An aspartate set in a strand, between an isoleucine and a tyrosine, was the landmark of this binding site on a putative phage head-tail adaptor from Clostridium. The binder was a nanobody, and residues are numbered sequentially along each chain, without an antibody numbering scheme. Every structure was predicted and every binding outcome inferred from those predictions, with nothing measured.

Target sequence: MDNLSRRLKNKIEVWGMTQCKNELGEVDYEEGKIKYIWAEIKCVTGSVKATTGDIIQVDMKYKFTIRSNSLKELRNDMFFKYKGQKYSIDYSIPNFKYKDSIEIYCTLEDVK

Starting nanobody: EVQLVESGGGLVQAGGSLRLSCVASGIDVDLVQMAWYRQPPGNERDWVATIGKRGTAYADSVKGRFTVSRDNAKNTLYLQMNSLEPEDTATYYCWDMWNSIWGQGTLVTVSS

Predicted complex (target, then binder):
Amino acid sequence: MDNLSRRLKNKIEVWGMTQCKNELGEVDYEEGKIKYIWAEIKCVTGSVKATTGDIIQVDMKYKFTIRSNSLKELRNDMFFKYKGQKYSIDYSIPNFKYKDSIEIYCTLEDVK
Amino acid sequence: EVQLVESGGGLVQAGGSLRLSCVASGIDVDLVQMAWYRQPPGNERDWVATIGKRGTAYADSVKGRFTVSRDNAKNTLYLQMNSLEPEDTATYYCWDMWNSIWGQGTLVTVSS
Repeated sequence: MDNLSRRLKNKIEVWGMTQCKNELGEVDYEEGKIKYIWAEIKCVTGSVKATTGDIIQVDMKYKFTIRSNSLKELRNDMFFKYKGQKYSIDYSIPNFKYKDSIEIYCTLEDVK
Repeated sequence: EVQLVESGGGLVQAGGSLRLSCVASGIDVDLVQMAWYRQPPGNERDWVATIGKRGTAYADSVKGRFTVSRDNAKNTLYLQMNSLEPEDTATYYCWDMWNSIWGQGTLVTVSS
């Protein structure tokens, strides 16, 4: 059974700029966790290159599949966190025809 | 208010090319996930292409023939369609994926 709910096994954090107030009561903005959502996560590209006997990883791309109604919007300043790692959002594929899911393609950011 | 206005459709022979335009107002095309959809006669709307922050994606049926792009100064989304086939006949729509805003569309007819 390829039920969407069975595939969405990972709880991820959605982060973005959130409105807050500074100590003067003025509107300000900061990075913050917006919510948790459920996702299927698949590695799409994780190539390994070898040069002169060394192995160099080039790209770490991941596909996050979520229910269509789990997010109201996806702004270009948003990102995901999962198991302590930050995933920047590259683009998404709307699932208009089937209407139950959206595929969001992300890059795992270098954690230093 | 978000508004999307498509243009550039018309009648074209198989193997020909067209460039569609989508002028946006009320949003910045470089800050959101934008997409092209098409609705063939008598059928539902199908996803064609997405352009996001750092990438593009295409439906398999158009990959290699269509190219999505944007001009941020003109706040305009483009779809360059090459090697057109009669199966590409449809009304083409641009779409702000997350705000669910549709324009009126522009008709493309590909004759054999």

The aspartate, D90, belonged to a target strand running from S88 to P94. In the starting model, the nanobody's CDR2 lay along this strand, while CDR3 reached the target's loop at L71 to L74 and CDR1 met target N76 and S92. Each round mutated the working design, meaning the best nanobody so far.

Round 1 combined K53T in CDR2 with W98I in CDR3. K53 had hydrogen-bonded to the backbone of target N76 and D90, and W98 had rested against target L71, K72, E73, L74 and I102. Predicted affinity decreased, and the variant could not be placed reliably. Isoleucine may have covered too little of the tryptophan's patch, but the two effects could not be separated.

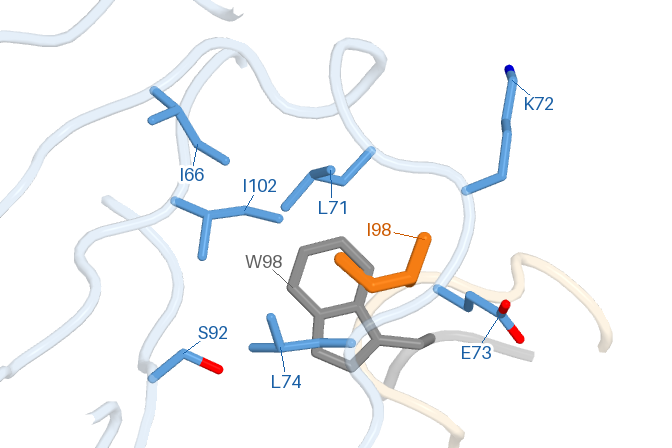
W98I near target L71, L74 and I102, with the old side chain gray, the new one orange and target residues blue. Only one of the repeated predictions is pictured each time, with dashes for its possible hydrogen bonds; the discussion ignores those that don't recur across predictions.

Round 2 tested G55F, at a CDR2 glycine that had only grazed target D90 and Y91. The mutation was predicted to be strongly deleterious. No convincing complex emerged, perhaps because the loop needed glycine's backbone freedom or had no room for a ring.

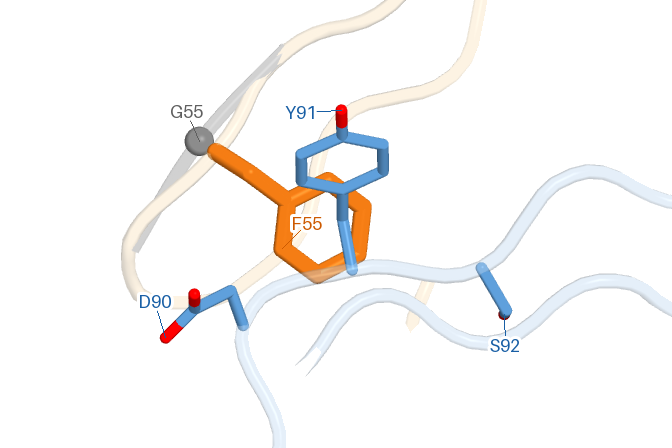
G55F laid onto the earlier design's pose, beside target D90, Y91 and S92.

In round 3, R54Y replaced a CDR2 arginine that had made a salt bridge and a backbone hydrogen bond with target D90, plus a hydrogen bond to target S88. Predicted affinity decreased sharply, and the binding geometry became uncertain. Tyrosine probably suffered both from lacking a positive charge and from fitting a rigid ring where a flexible chain had been.

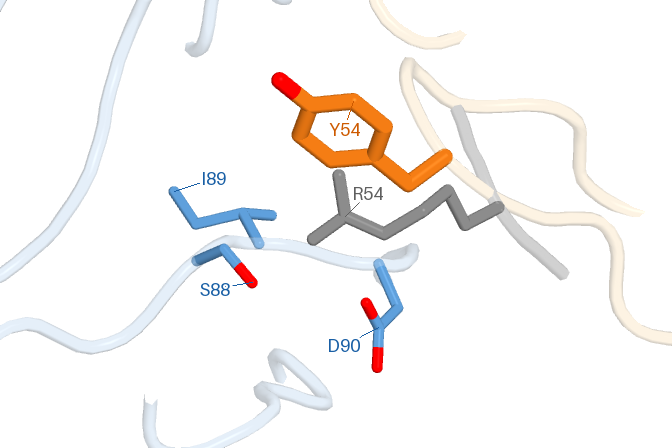
R54Y beside target S88, I89 and D90.

Round 4 brought G52I to another CDR2 glycine in faint contact with target D90 and Y91. A large decrease in predicted affinity followed, with no dependable pose. A branched side chain here could have pushed the loop away from the target strand.

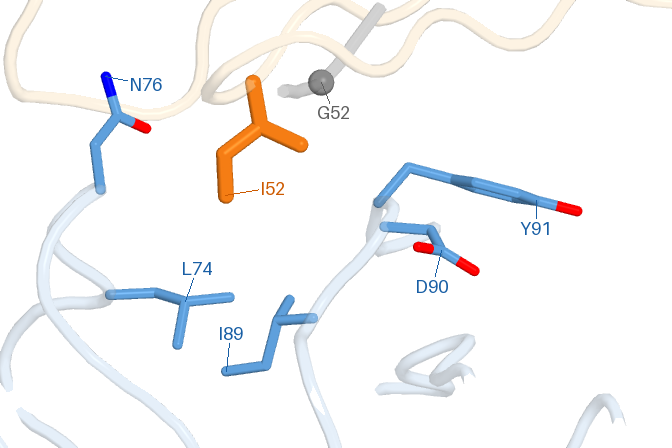
G52I with target N76, I89, D90 and Y91.

The mutation in round 5 was T50I, at a CDR2 threonine hydrogen-bonded to the backbone of target S92. It was predicted to be deleterious. The new contacts were uncertain, but isoleucine keeps threonine's branching without its hydroxyl, so losing that bond was a plausible cause.

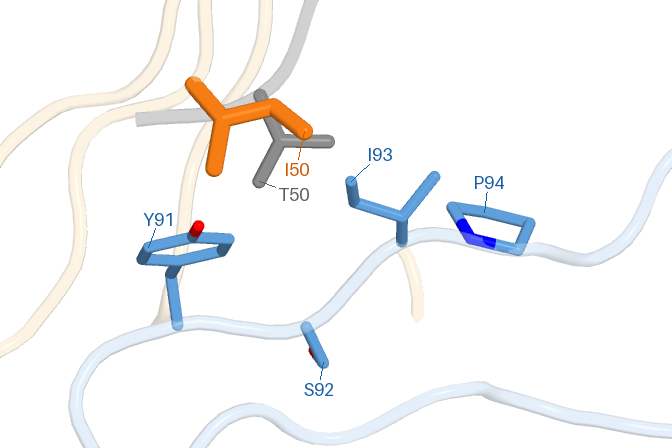
T50I next to target Y91, S92, I93 and P94.

Round 6 tried K53R alone. The lysine had lain against target N76 and bonded to its backbone, while pairing main chain to main chain with target D90. Predicted affinity decreased, and the model settled on no clear arrangement. Keeping the positive charge was evidently insufficient, and arginine's broader tip may have fitted poorly.

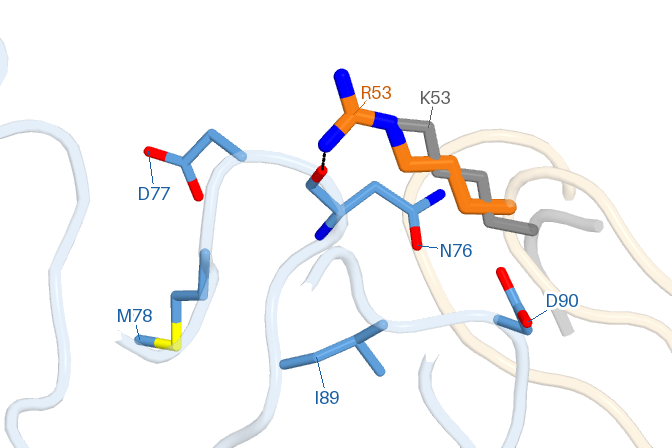
K53R among target N76, D77, M78, I89 and D90.

Round 7 paired L31Y in CDR1 with A57M in CDR2. L31 had brushed target R75 and N76, and A57 had sat against target Y91 and I93. The pair was predicted to be deleterious and gave no trustworthy pose. Either larger side chain might have crowded the interface. The starting nanobody remained the working design.

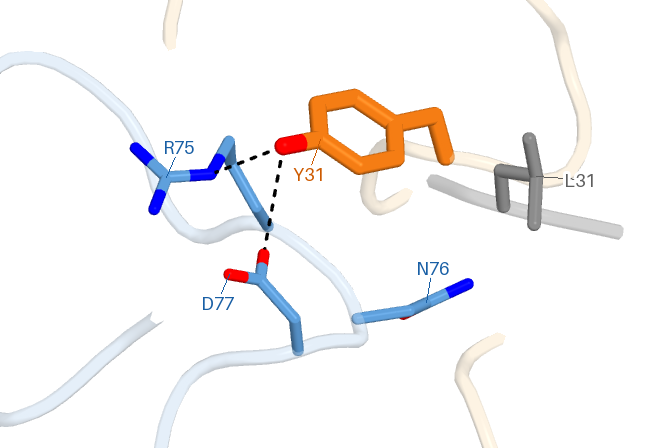
L31Y near target R75, N76 and D77.

Round 8 joined K53P to M97I in CDR3. K53 had engaged target N76 and D90, while M97 had lain across target S92, I93 and P94. Predicted affinity increased, and both mutations entered the working design. P53 nestled against target N76 and I89, and I97 touched target P94. Binder R54 gained a hydrogen bond to the backbone of target I89 but lost its salt bridge to D90 and its bond to S88. The lysine's hydrogen bonds disappeared too, as did one from binder Q33 to target N76. Proline may have compensated by stiffening CDR2 in a suitable shape, although this round could not assign credit to either mutation.

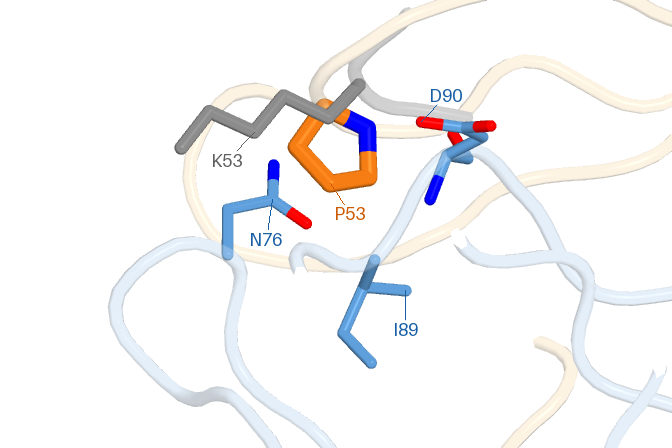
K53P beside target N76, I89 and D90.

Round 9 introduced D30Y and L31F in CDR1, where both old residues had hydrogen-bonded to target N76 through their backbones. The result was predicted to be neutral, and the pair was not kept. Both bonds survived, and F31 added contact with target R75. These positions probably tolerated the change because their bonds did not depend on the side chains.

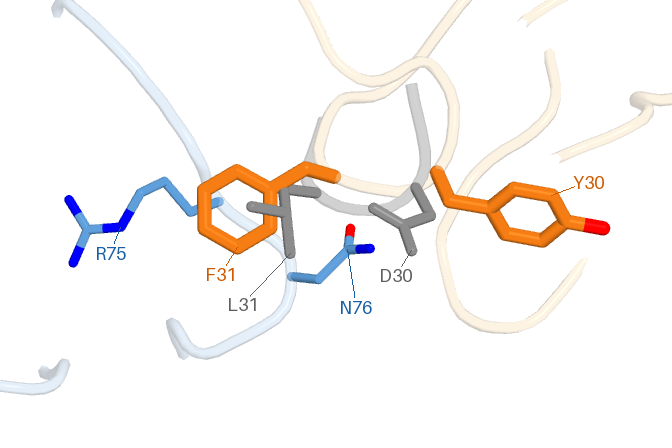
D30Y and L31F with target R75 and N76.

In round 10, R54K replaced an arginine that now leaned on target S88 and D90 and bonded to the backbone of I89 and D90. Predicted affinity was essentially unchanged, so arginine stayed. Lysine kept the backbone bond to target D90, hydrogen-bonded to S88 and formed salt bridges with D90 and E109, while binder W47 gained contact with target F96. The two long, basic side chains seemed to offer comparable ways of meeting this acidic surface.

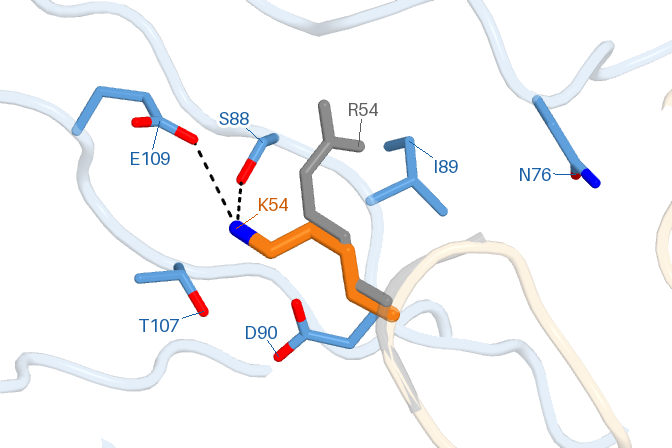
R54K near target S88, D90 and E109.

Round 11 tested I97D, at the CDR3 isoleucine touching target P94. It was predicted to be highly deleterious, and no reliable complex was obtained. The likely cost was stripping water from a carboxylate in the largely nonpolar surroundings of target P94 and I102.

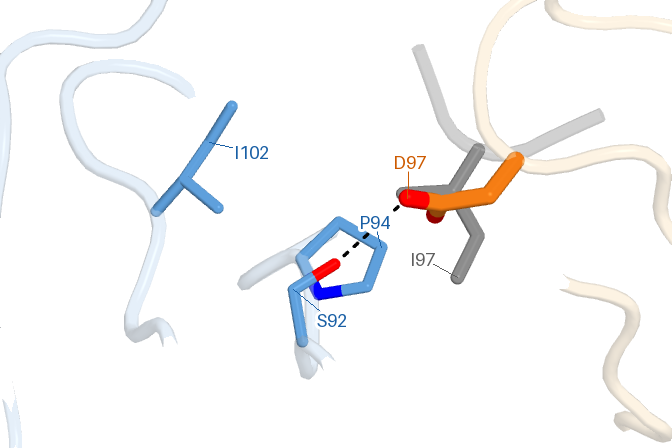
I97D beside target S92, P94 and I102.

Round 12 made R54L, again replacing the arginine that met target S88, I89 and D90. Predicted affinity decreased. Leucine retained the backbone bond to target D90 and rested against I89 and D90, and binder Y37 picked up contact with target P94. That packing apparently could not replace a polar, positively charged side chain beside the aspartate.

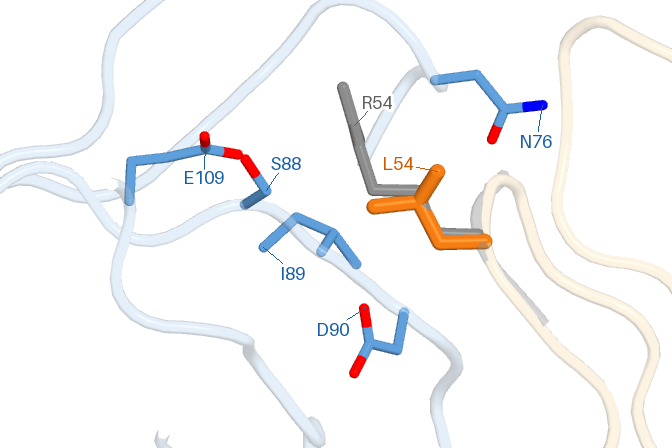
R54L with target S88, I89, D90 and E109.

Round 13 combined Q33V in CDR1 with G52L. Q33 had contacted target Y91 and hydrogen-bonded to both the side chain and backbone of target S92, whereas G52 had scarcely reached the strand. Predicted affinity fell steeply, leaving the pose unresolved. Valine could not supply glutamine's bonds, and bulk at position 52 had already fared badly, so either mutation could have been responsible.

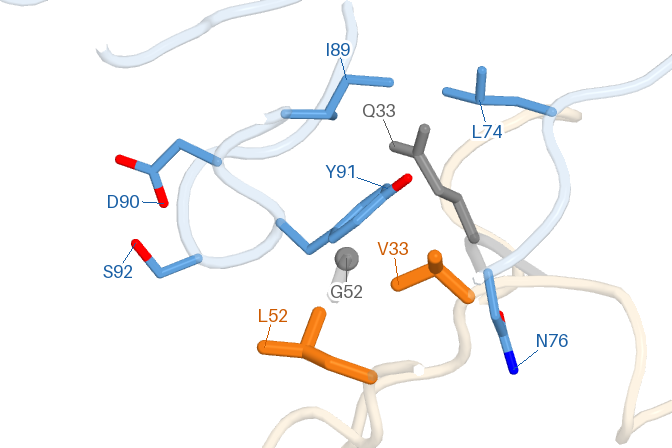
Q33V and G52L near target N76, D90, Y91 and S92.

Round 14 turned to W98F. In the working design, this tryptophan had contacted target I66, L71, E73, L74, I102 and I104. The mutation was predicted to be beneficial and was carried forward. Phenylalanine kept those partners except I66 and added target S92, while binder I97 gained contact with target I102. The smaller ring may have seated more comfortably in the hydrophobic patch and let its neighbor move closer.

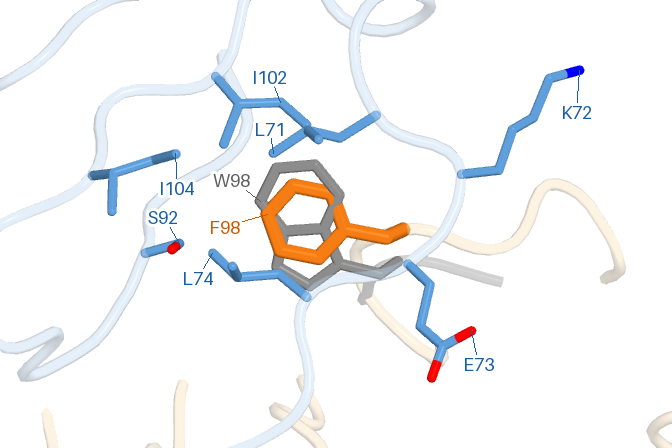
W98F among target L71, E73, L74, S92, I102 and I104.

Round 15 tried T56I, at a CDR2 threonine on the fringe of target Y91. Predicted affinity increased, and the working design took up the mutation. Isoleucine made equally slight contact with that tyrosine, so the contacts did not explain the gain.

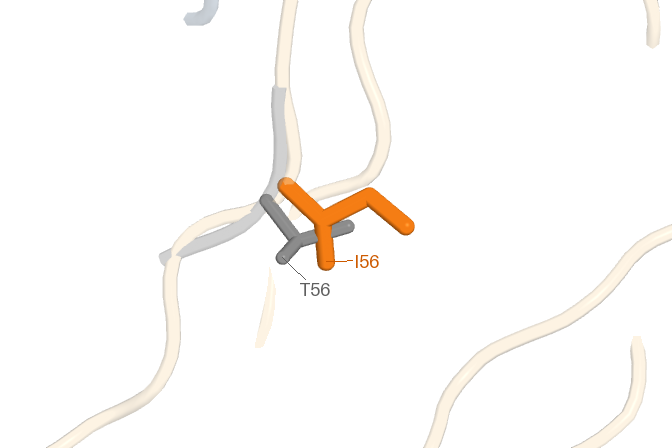
T56I, with no target residue close enough to be drawn.

Round 16 paired Q33L with I97Y. Q33 had still contacted target Y91 and bonded to S92, and I97 had sat against target S92 and I102. The combination was predicted to be severely deleterious, with no well-defined binding mode. Lost hydrogen bonds, crowding by the tyrosine, or both could have accounted for it.

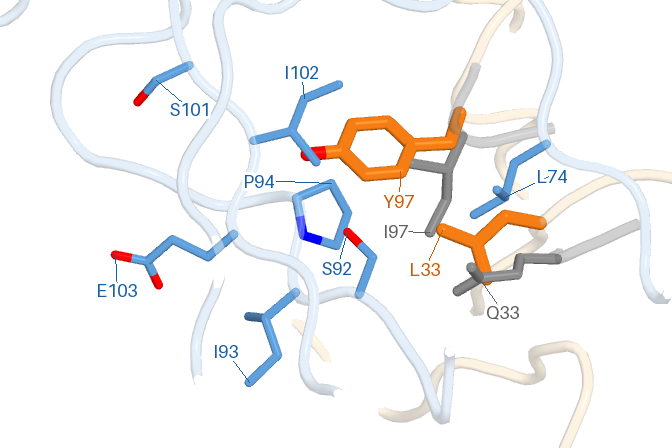
Q33L and I97Y near target L74, S92, P94 and I102.

Round 17 applied P53K and R54K together. P53 had rested on target N76, I89 and D90, and R54 had engaged target S88, I89 and D90. Predicted affinity decreased greatly. K53 recovered its original hydrogen bonds, and K54 bonded to target S88 and formed a salt bridge with E109. However, binder Q33 lost its packing against target S92, and binder I97 lost target I102. Since R54K alone had been neutral in an earlier background, removing the proline was the likelier cause. Added polar contacts did not ensure a better prediction.

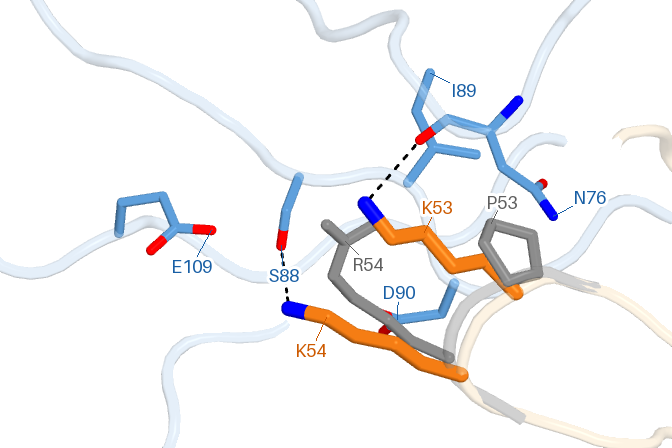
P53K and R54K with target N76, S88, I89, D90 and E109.

The best design overall was the one from round 15, carrying K53P, T56I, M97I and W98F. Its predicted affinity was far above that of the starting nanobody, although its interface was modelled with only moderate confidence.

Final nanobody: EVQLVESGGGLVQAGGSLRLSCVASGIDVDLVQMAWYRQPPGNERDWVATIGPRGIAYADSVKGRFTVSRDNAKNTLYLQMNSLEPEDTATYYCWDIFNSIWGQGTLVTVSS

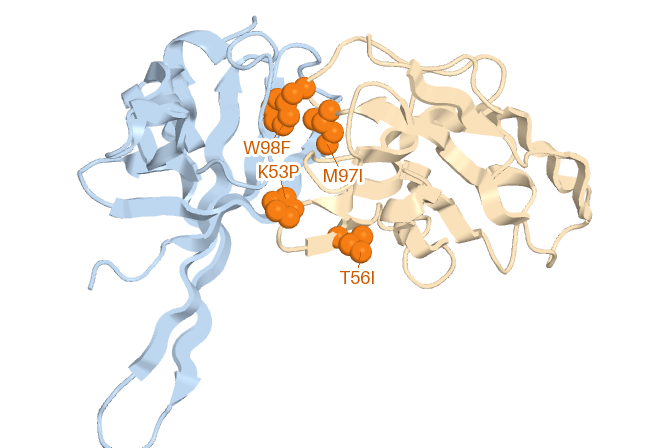
The final complex, with the target pale blue, the binder pale orange and side chains that differ from the start as orange spheres.

The predictions favored a binder that followed the target strand closely and filled the hydrophobic patch beside it. For that patch, formed by target L71, L74, I102 and I104, they preferred phenylalanine to tryptophan at binder position 98, accompanied by a nonpolar isoleucine at 97. Along the strand, they favored designs with proline at binder position 53, arginine or lysine at 54 facing target D90, and the polar binder residues Q33 and T50 bonded to target S92. Isoleucine at binder position 56 helped for unclear reasons. Binder framework residues Y37 and W47, never mutated, supplied aromatic contacts around target F96.

The changes to avoid, according to these predictions, were bulk at binder G52 and G55, a negative charge at 97, an uncharged bulky residue at 54, and hydrophobic replacements for the side chains that hydrogen-bonded to target S92.